Designing a minibinder against a Clostridiaceae DUF4367 domain-containing protein

The surface that the binder covered on this DUF4367 domain-containing protein from Clostridiaceae had two main parts: a strand with backbone groups free for pairing, and a patch of sheet around a tryptophan, a histidine and an arginine. Loops carrying acidic and hydrophobic side chains completed the site.

Target sequence: MKKNASILLLIALAFTLLACKKDIPEAAYMDFITQLEEMNFSVNAEVTDKDILQGERRWLTVNETEHITVYLYDSGSSMEKDASNIDEGGTGYHNGNDSVEISWVSYPHFYKTDNIIILYVGEDETMIHALEDILGDQFAGYQG

Starting binder, 87 residues long: MELSTKDGRYKLTAKFIKLPNMYQVNFDIEENGKKRKVIEPVERPDGKPERPTKEEMKELAREALALLGIDVKEEDIIIENDEDENQ

Folding the sequences together gives this model.
């Protein structure tokens, strides 16, 4: 008749112990998503393949209509290095030997904080204002 | 997919990334051993990811070359190899 309370504790402890640490800190990324949700945006996130930037890529669908890409780096230093390869207009990426031109479907807006780069391609002023509130001024892309 | 211009001057290799709401086409473009890249997102009116057709790929290649300052007509773009193992 005794239920073993240790089983419940082991399950809870297993959840915490099974959370193997990735090499890449996710605190800033999770905080960014939380702040969007606190502003009443719905967010669905997927891991996608890398492209030109060196960070791990996450594809966010916000309110089922807007899309935000987040690039996660193992440090703020590696993030800043990669961010420096993006030209001021946000249409080129140049890392010494490679030169990449990007055909954006709308206006690119690049933000950075901690160990992440955030890219919004679009024109929605509510989204832009929310990103500015969370992240500050964009560092590259369309300035209006 | 591999494409080229009729004059043999440019070779393009297209790689496809399927995203939740579009396809992203990454072109590697080679001229005389010099390599450059162009990324072109392909959005559909319904917001669903649909792979570009062969006809669309010729126009995308023309646009990619145009982004690099290279003026080539779509009719002068030839699809050399249409293999795609991950379609």
């Amino acid at each position: 008749m005794k239920k073993n309370a240790s089983i419940l504790l082991l399950i809870a402890l297993a959840f915490t112990l099974l959370a193997c640490k990735k090499d890449i800190p996710e605190a800033a990324y999770m905080d960014f998503i939380t702040q969007l949700e606190e502003m009443n945006f719905s967010v669905n996130a997927e891991v996608t393949d890398k492209d030109i930037l060196q960070g791990e890529r996450r594809w966010l669908t916000v309110n089922e209509t807007e899309h935000i890409t987040v690039y996660l780096y193992d440090s703020g230093s590696s993030m800043e290095k990669d961010a420096s390869n993006i030209d001021e207009g946000g249409t080129g990426y140049h890392n010494g030997n490679d030169s990449v031109e990007i055909s954006w479907v709308s206006y690119p807006h690049f933000y950075k904080t901690d160990n992440i780069i955030i890219l919004y391609v679009g024109e929605d002023e509510t989204m832009i204002h929310a990103l500015e509130d969370i992240l500050g001024d964009q560092f590259a892309g369309y300035q209006g | 997919m591999e494409l080229s211009t009729k004059d043999g001057r440019y070779k393009l290799t297209a790689k496809f990334i399927k995203l939740p709401n579009m396809y992203q086409v990454n072109f590697d473009i080679e001229e005389n051993g010099k390599k450059r890249k162009v990324i072109e997102p392909v959005e559909r009116p319904d917001g669903k990811p649909e792979r570009p057709t062969k006809e669309e790929m010729k126009e995308l290649a023309r646009e990619a070359l145009a982004l690099l300052g290279i003026d080539v007509k779509e009719e002068d773009i030839i699809i050399e190899n249409d293999e795609d193992e991950n379609q």

The structures and binding effects described here may be plausible, but all were computed and none measured. In the starting model, the binder's fourth strand paired with the target's exposed strand, with binder Lys37 and Ile39 making backbone hydrogen bonds to target Ser99, Glu101 and Ser103. Binder residues Leu19 to Met22 gathered around target Trp59. A script chose the changes and applied each set to the best design so far, called the baseline.

Design 1. N21I/Q24E/P41Y changed three binder residues. Asn21, in a loop, had rested on target Trp59 and hydrogen-bonded to His67; Gln24, in the third strand, had hydrogen-bonded to target Arg57; and Pro41, in the fourth, had touched target Ser103 and Val105. The design was predicted to bind far better and became the baseline. Ile21 lay against target Trp59 and His67, Glu24 formed a salt bridge with target Arg57 despite the like charge of nearby Asp51, and Tyr41 met target Trp104 and Val105. Extra hydrophobic burial and the charge pair probably contributed, though their shares could not be separated.

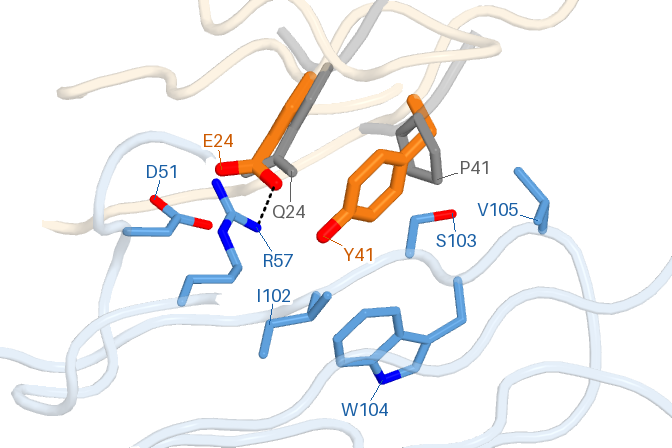
P41Y and Q24E, with old side chains in gray, new ones in orange, and target residues including Asp51, Arg57, Trp104 and Val105 in blue. Only one of the repeated predictions is pictured each time, with dashes for its possible hydrogen bonds; the text counts only contacts that most of the models share.

Design 2. P20V/I39F/E43F replaced the binder's loop proline on target Glu46 and Trp59, its strand isoleucine among target Ile52, Val100 and Ile102, and its loop glutamate on target Val105. It scored far below the baseline, and no reliable binding arrangement emerged. A phenyl ring might have crowded the paired strands, or the loop might have needed proline's rigidity, but neither change was isolated.

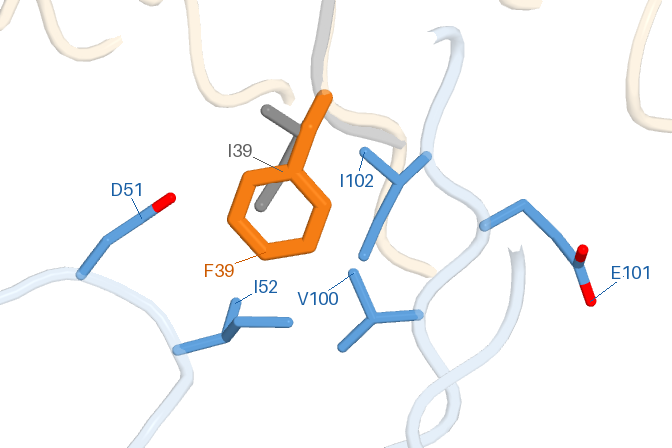
I39F superimposed on the baseline's pose, near target Ile52, Val100 and Ile102.

Design 3. V38M lengthened a side chain in the binder's fourth strand that had only grazed target Glu101. The modelled interaction got weaker. Met38 made fuller contact with Glu101, while binder Leu67, in the helix, lost its own contact with that residue. The longer side chain may have displaced its neighbour.

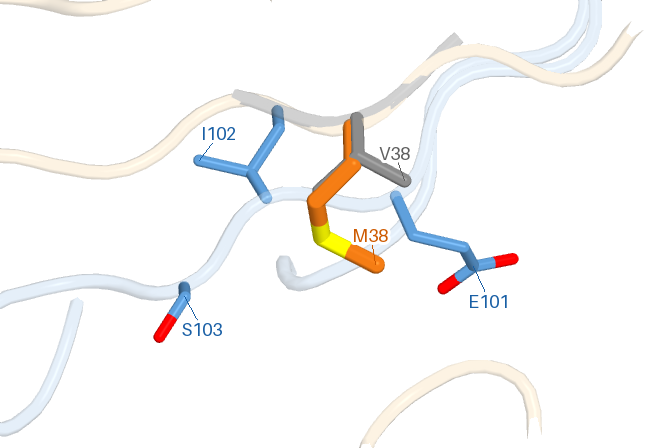
V38M beside target Glu101, Ile102 and Ser103.

Design 4. I17D/N26H/Y41T altered three binder strands. Ile17 had leaned on target Asp51, Asn26 had hydrogen-bonded to it, and Tyr41 had covered target Trp104 and Val105. The combination was expected to reduce affinity sharply. Asp17 paired with target Arg57 but also approached the negative Asp49, and His26 found no lasting partner. Thr41 touched target Trp104 and hydrogen-bonded to the backbone of Ser103 and Val105. The new polar contacts perhaps could not offset charge repulsion and lost hydrophobic surface.

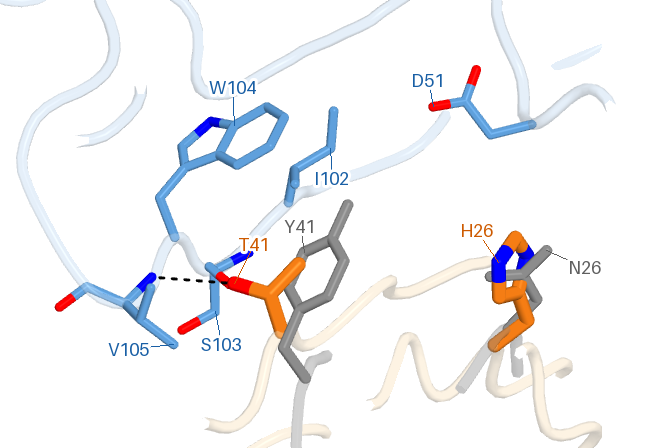
Y41T and N26H with target Asp51, Ser103, Trp104 and Val105.

Design 5. P20W put tryptophan in the binder loop where proline had sat against target Glu46 and Trp59. This was predicted to destabilize the complex greatly. Trp20 contacted target Thr61 instead. Binder Ile21 came off target Trp59, binder Lys37 lost a salt bridge to target Asp98, and binder Ile39 left target Ile102. Such scattered losses suggested that the bulky ring had shifted the whole binder.

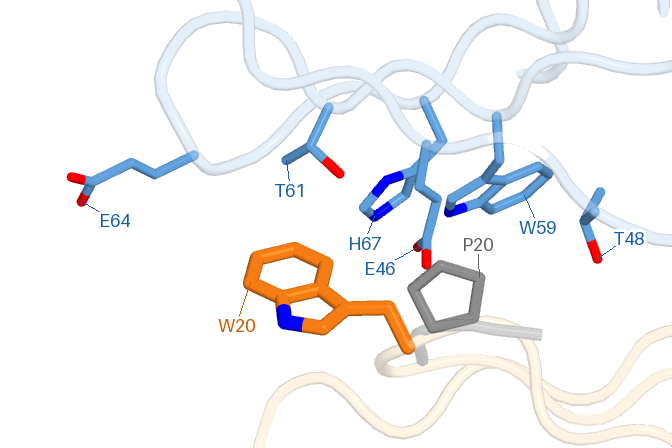
P20W among target Glu46, Trp59, Thr61 and His67.

Design 6. V38N swapped the binder valine at the fringe of target Glu101 for a polar residue of similar size. Predicted binding was much worse, and the binder could not be placed with confidence. So marginal a contact did not explain this; the amide may have disturbed the binder's own packing around the pairing strand.

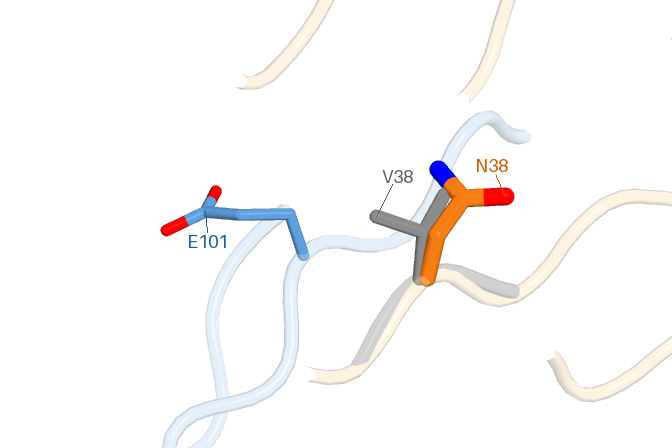
V38N superimposed on the baseline's pose, next to target Glu101.

Design 7. E24K/I39V/E40D reversed the charge facing target Arg57, trimmed the side chain lying on target Ile52, Val100 and Ile102, and shortened a glutamate that had brushed target Ser103. The modelled interaction got far weaker. Binder Lys24 bridged to target Asp51 instead, and binder Asp40 hydrogen-bonded to Ser103. Binder Val39 kept the strand pairing but no longer reached Ile102. Although binder Tyr41 gained contacts, Leu19 lost target Thr48 and Trp59, so the interface may have tilted away from the tryptophan patch.

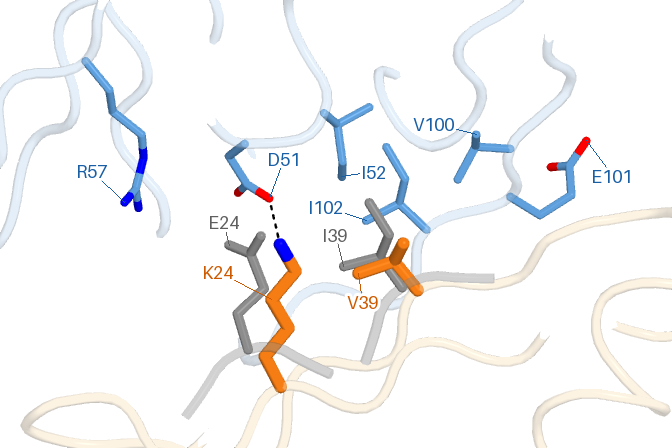
I39V and E24K with target Asp51, Ile52, Arg57, Val100 and Ile102.

Design 8. N26H, this time alone, replaced the asparagine in the binder's third strand that had hydrogen-bonded to target Asp51. The change was expected to enhance affinity and was carried into the baseline. His26 packed against Asp51, plausibly offering a broader surface that was still polar enough for a carboxylate. In hindsight, design 4 had probably suffered from its other changes.

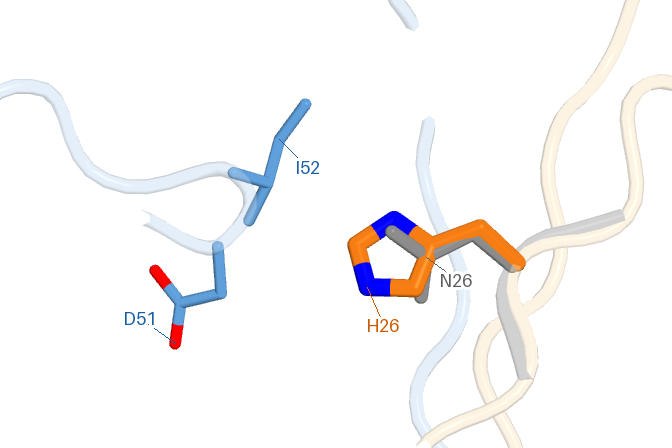
N26H beside target Asp51 and Ile52.

Design 9. L19F/K37R/Y41N spanned the interface. Binder Leu19, in the second strand, had contacted target Thr48 and Trp59, and binder Tyr41 target Trp104 and Val105. Binder Lys37 had bridged to target Asp98, touched Val100 and paired with Ser99 and Glu101. The design scored far below the baseline. Phe19 kept its predecessor's partners and added target Arg57, but Arg37 lost the Asp98 and Ser99 bonds. Asn41 gained backbone bonds to target Ser103 and gave up Val105. The losses along the fourth strand were a likely cause.

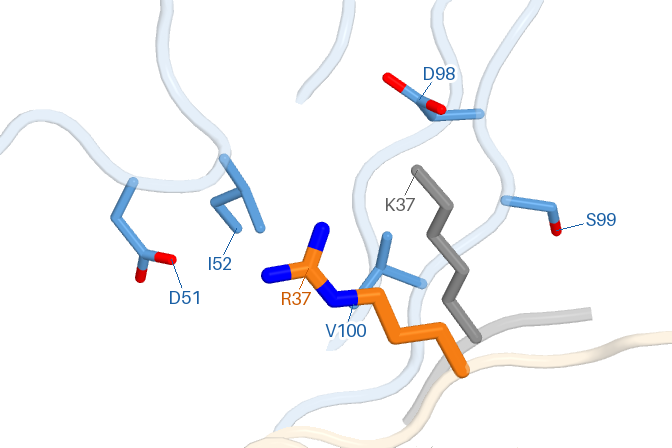
K37R near target Asp98, Ser99 and Val100.

Design 10. E24V removed the binder carboxylate that had paired with target Arg57 while sitting close to Asp51. The design was predicted to bind worse. Val24 made no consistent target contact, and binder Tyr41 traded target Val105 for Asp51 and Ile102. The salt bridge apparently outweighed any repulsion from the aspartate.

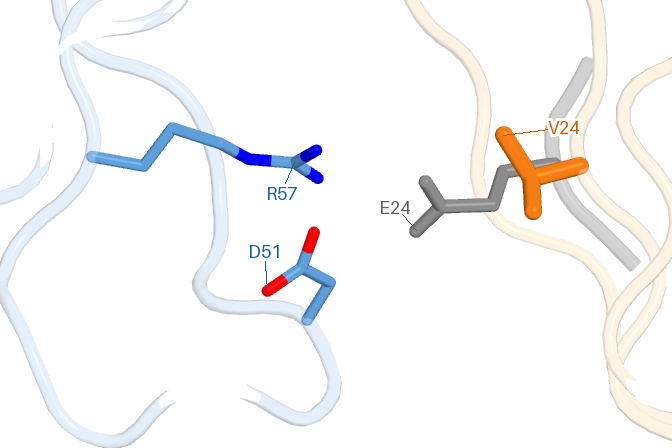
E24V with target Asp51 and Arg57.

Design 11. V38A shrank the binder valine that had skimmed target Glu101. Predicted affinity was essentially unchanged, and the baseline kept valine. Ala38 touched Glu101 just as lightly. Taken with methionine and asparagine, this suggested that the position suited a small nonpolar residue.

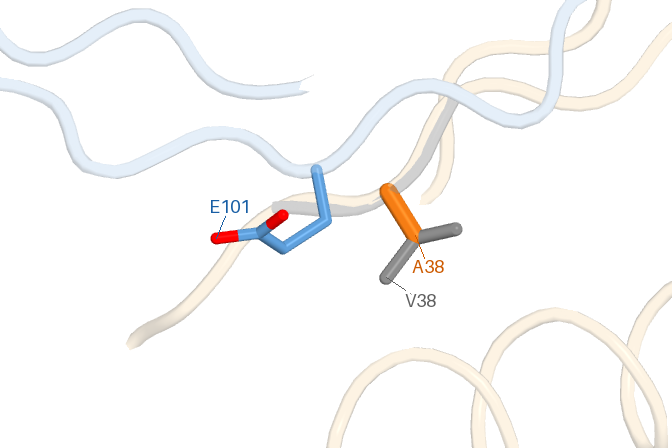
V38A next to target Glu101.

Design 12. R36A cut back an arginine in the binder's fourth strand that had scarcely reached target Ser99. It scored about level with the baseline and was not adopted. Ala36 stayed at the margin of Ser99, so the long charged side chain had probably added little.

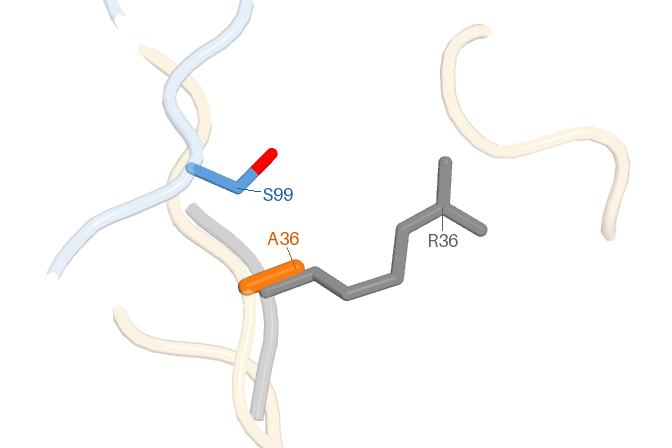
R36A next to target Ser99.

Design 13. L19R introduced a charge where binder Leu19 had lain on target Thr48 and Trp59. A large drop in affinity was predicted, with no dependable placement of the binder. There were no new contacts to interpret, but burying a positive group near target Arg57 would plausibly be costly.

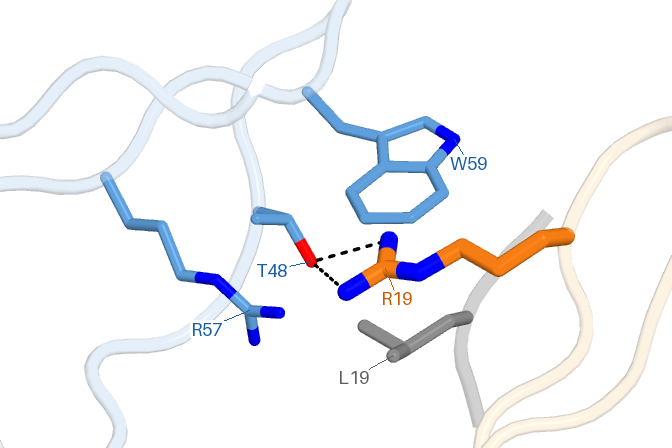
L19R with target Thr48, Arg57 and Trp59.

Design 14. L19I/I21S/L67K changed the binder's leucine on target Thr48 and Trp59, its isoleucine on target Trp59 and His67, and a helix leucine in faint contact with target Ser103. Together they were predicted to destabilize the complex severely. Binder Ile19 kept only Trp59, Ser21 hydrogen-bonded to His67 but left Trp59, and Lys67 settled against target Glu101. Thinner hydrophobic cover around the tryptophan seemed the likeliest explanation.

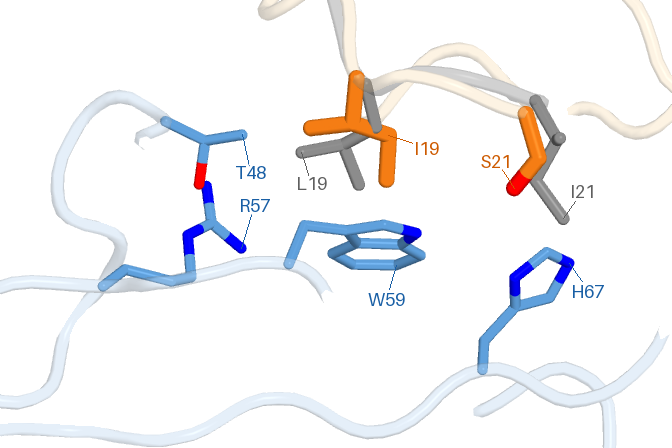
L19I and I21S with target Thr48, Arg57, Trp59 and His67.

Design 15. E24D/Y41R/L68A shortened the binder's acid paired with target Arg57, replaced its tyrosine on target Trp104 and Val105, and truncated a helix leucine at the edge of target Glu101. The design was predicted to bind much worse, and its position on the target was uncertain. Aspartate may have fallen short of Arg57, and arginine may have suited the hydrophobic loop poorly.

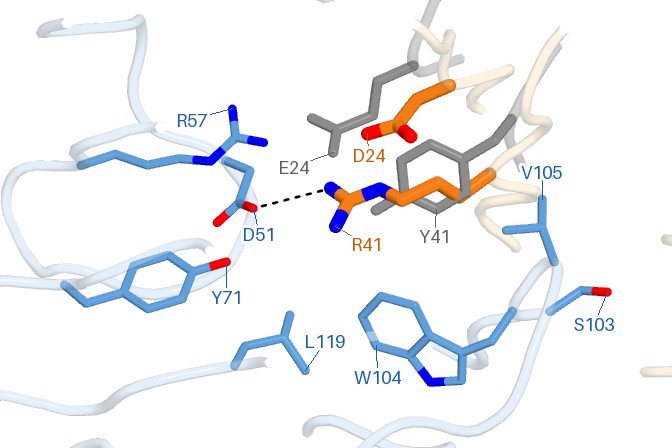
Y41R and E24D among target Asp51, Arg57, Trp104 and Val105.

Design 16. L19G/E24A/K37E stripped the binder side chains that had met target Thr48, Trp59 and Arg57, and reversed the charge paired with target Asp98. It scored far below the baseline and gave no trustworthy pose. Lost packing, lost salt bridges and repulsion from Asp98 could each have played a part.

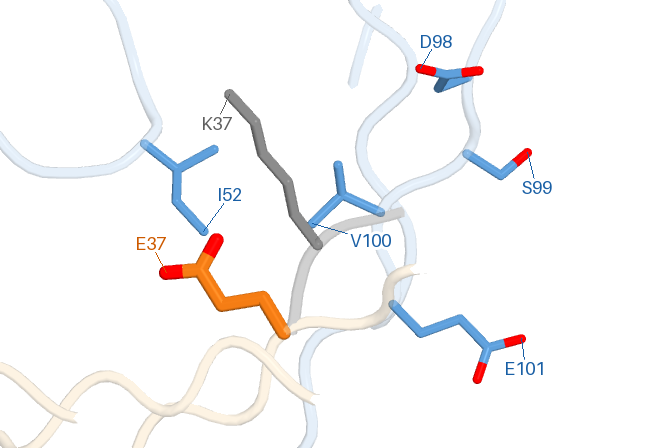
K37E near target Asp98, Ser99, Val100 and Glu101.

The best overall was design 8, which carried N21I/Q24E/N26H/P41Y and was predicted to bind far better than the start, with a confidently modelled interface.

Final sequence: MELSTKDGRYKLTAKFIKLPIMYEVHFDIEENGKKRKVIEYVERPDGKPERPTKEEMKELAREALALLGIDVKEEDIIIENDEDENQ

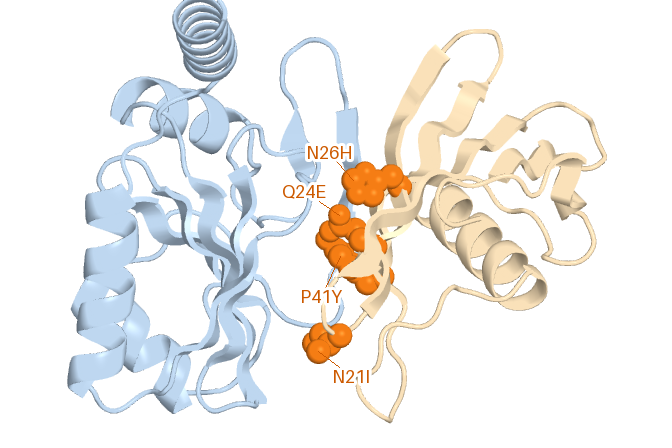
The final complex, with the target in pale blue, the binder in pale orange and the N21I/Q24E/N26H/P41Y side chains as orange spheres.

The predictions favored a binder strand paired with target Ser99 to Ser103. Along it, they favored lysine at binder position 37 for target Asp98, isoleucine at 39 for target Ile52, Val100 and Ile102, and tyrosine at 41 for target Trp104 and Val105. Around target Trp59 they preferred compact hydrophobic residues, namely binder Leu19, Pro20 and Ile21. The charged part of the site was best served by binder Glu24 facing target Arg57 and binder His26 against target Asp51. The preferences at binder positions 21, 37, 39 and 41 were less certain, since these only ever changed in combination.

Alanine was tolerated at binder positions 36 and 38. The clearest things to avoid, by these predictions, were a positive charge at 19, a bulky ring at 20, loss of the acid at 24, and a long or polar side chain at 38.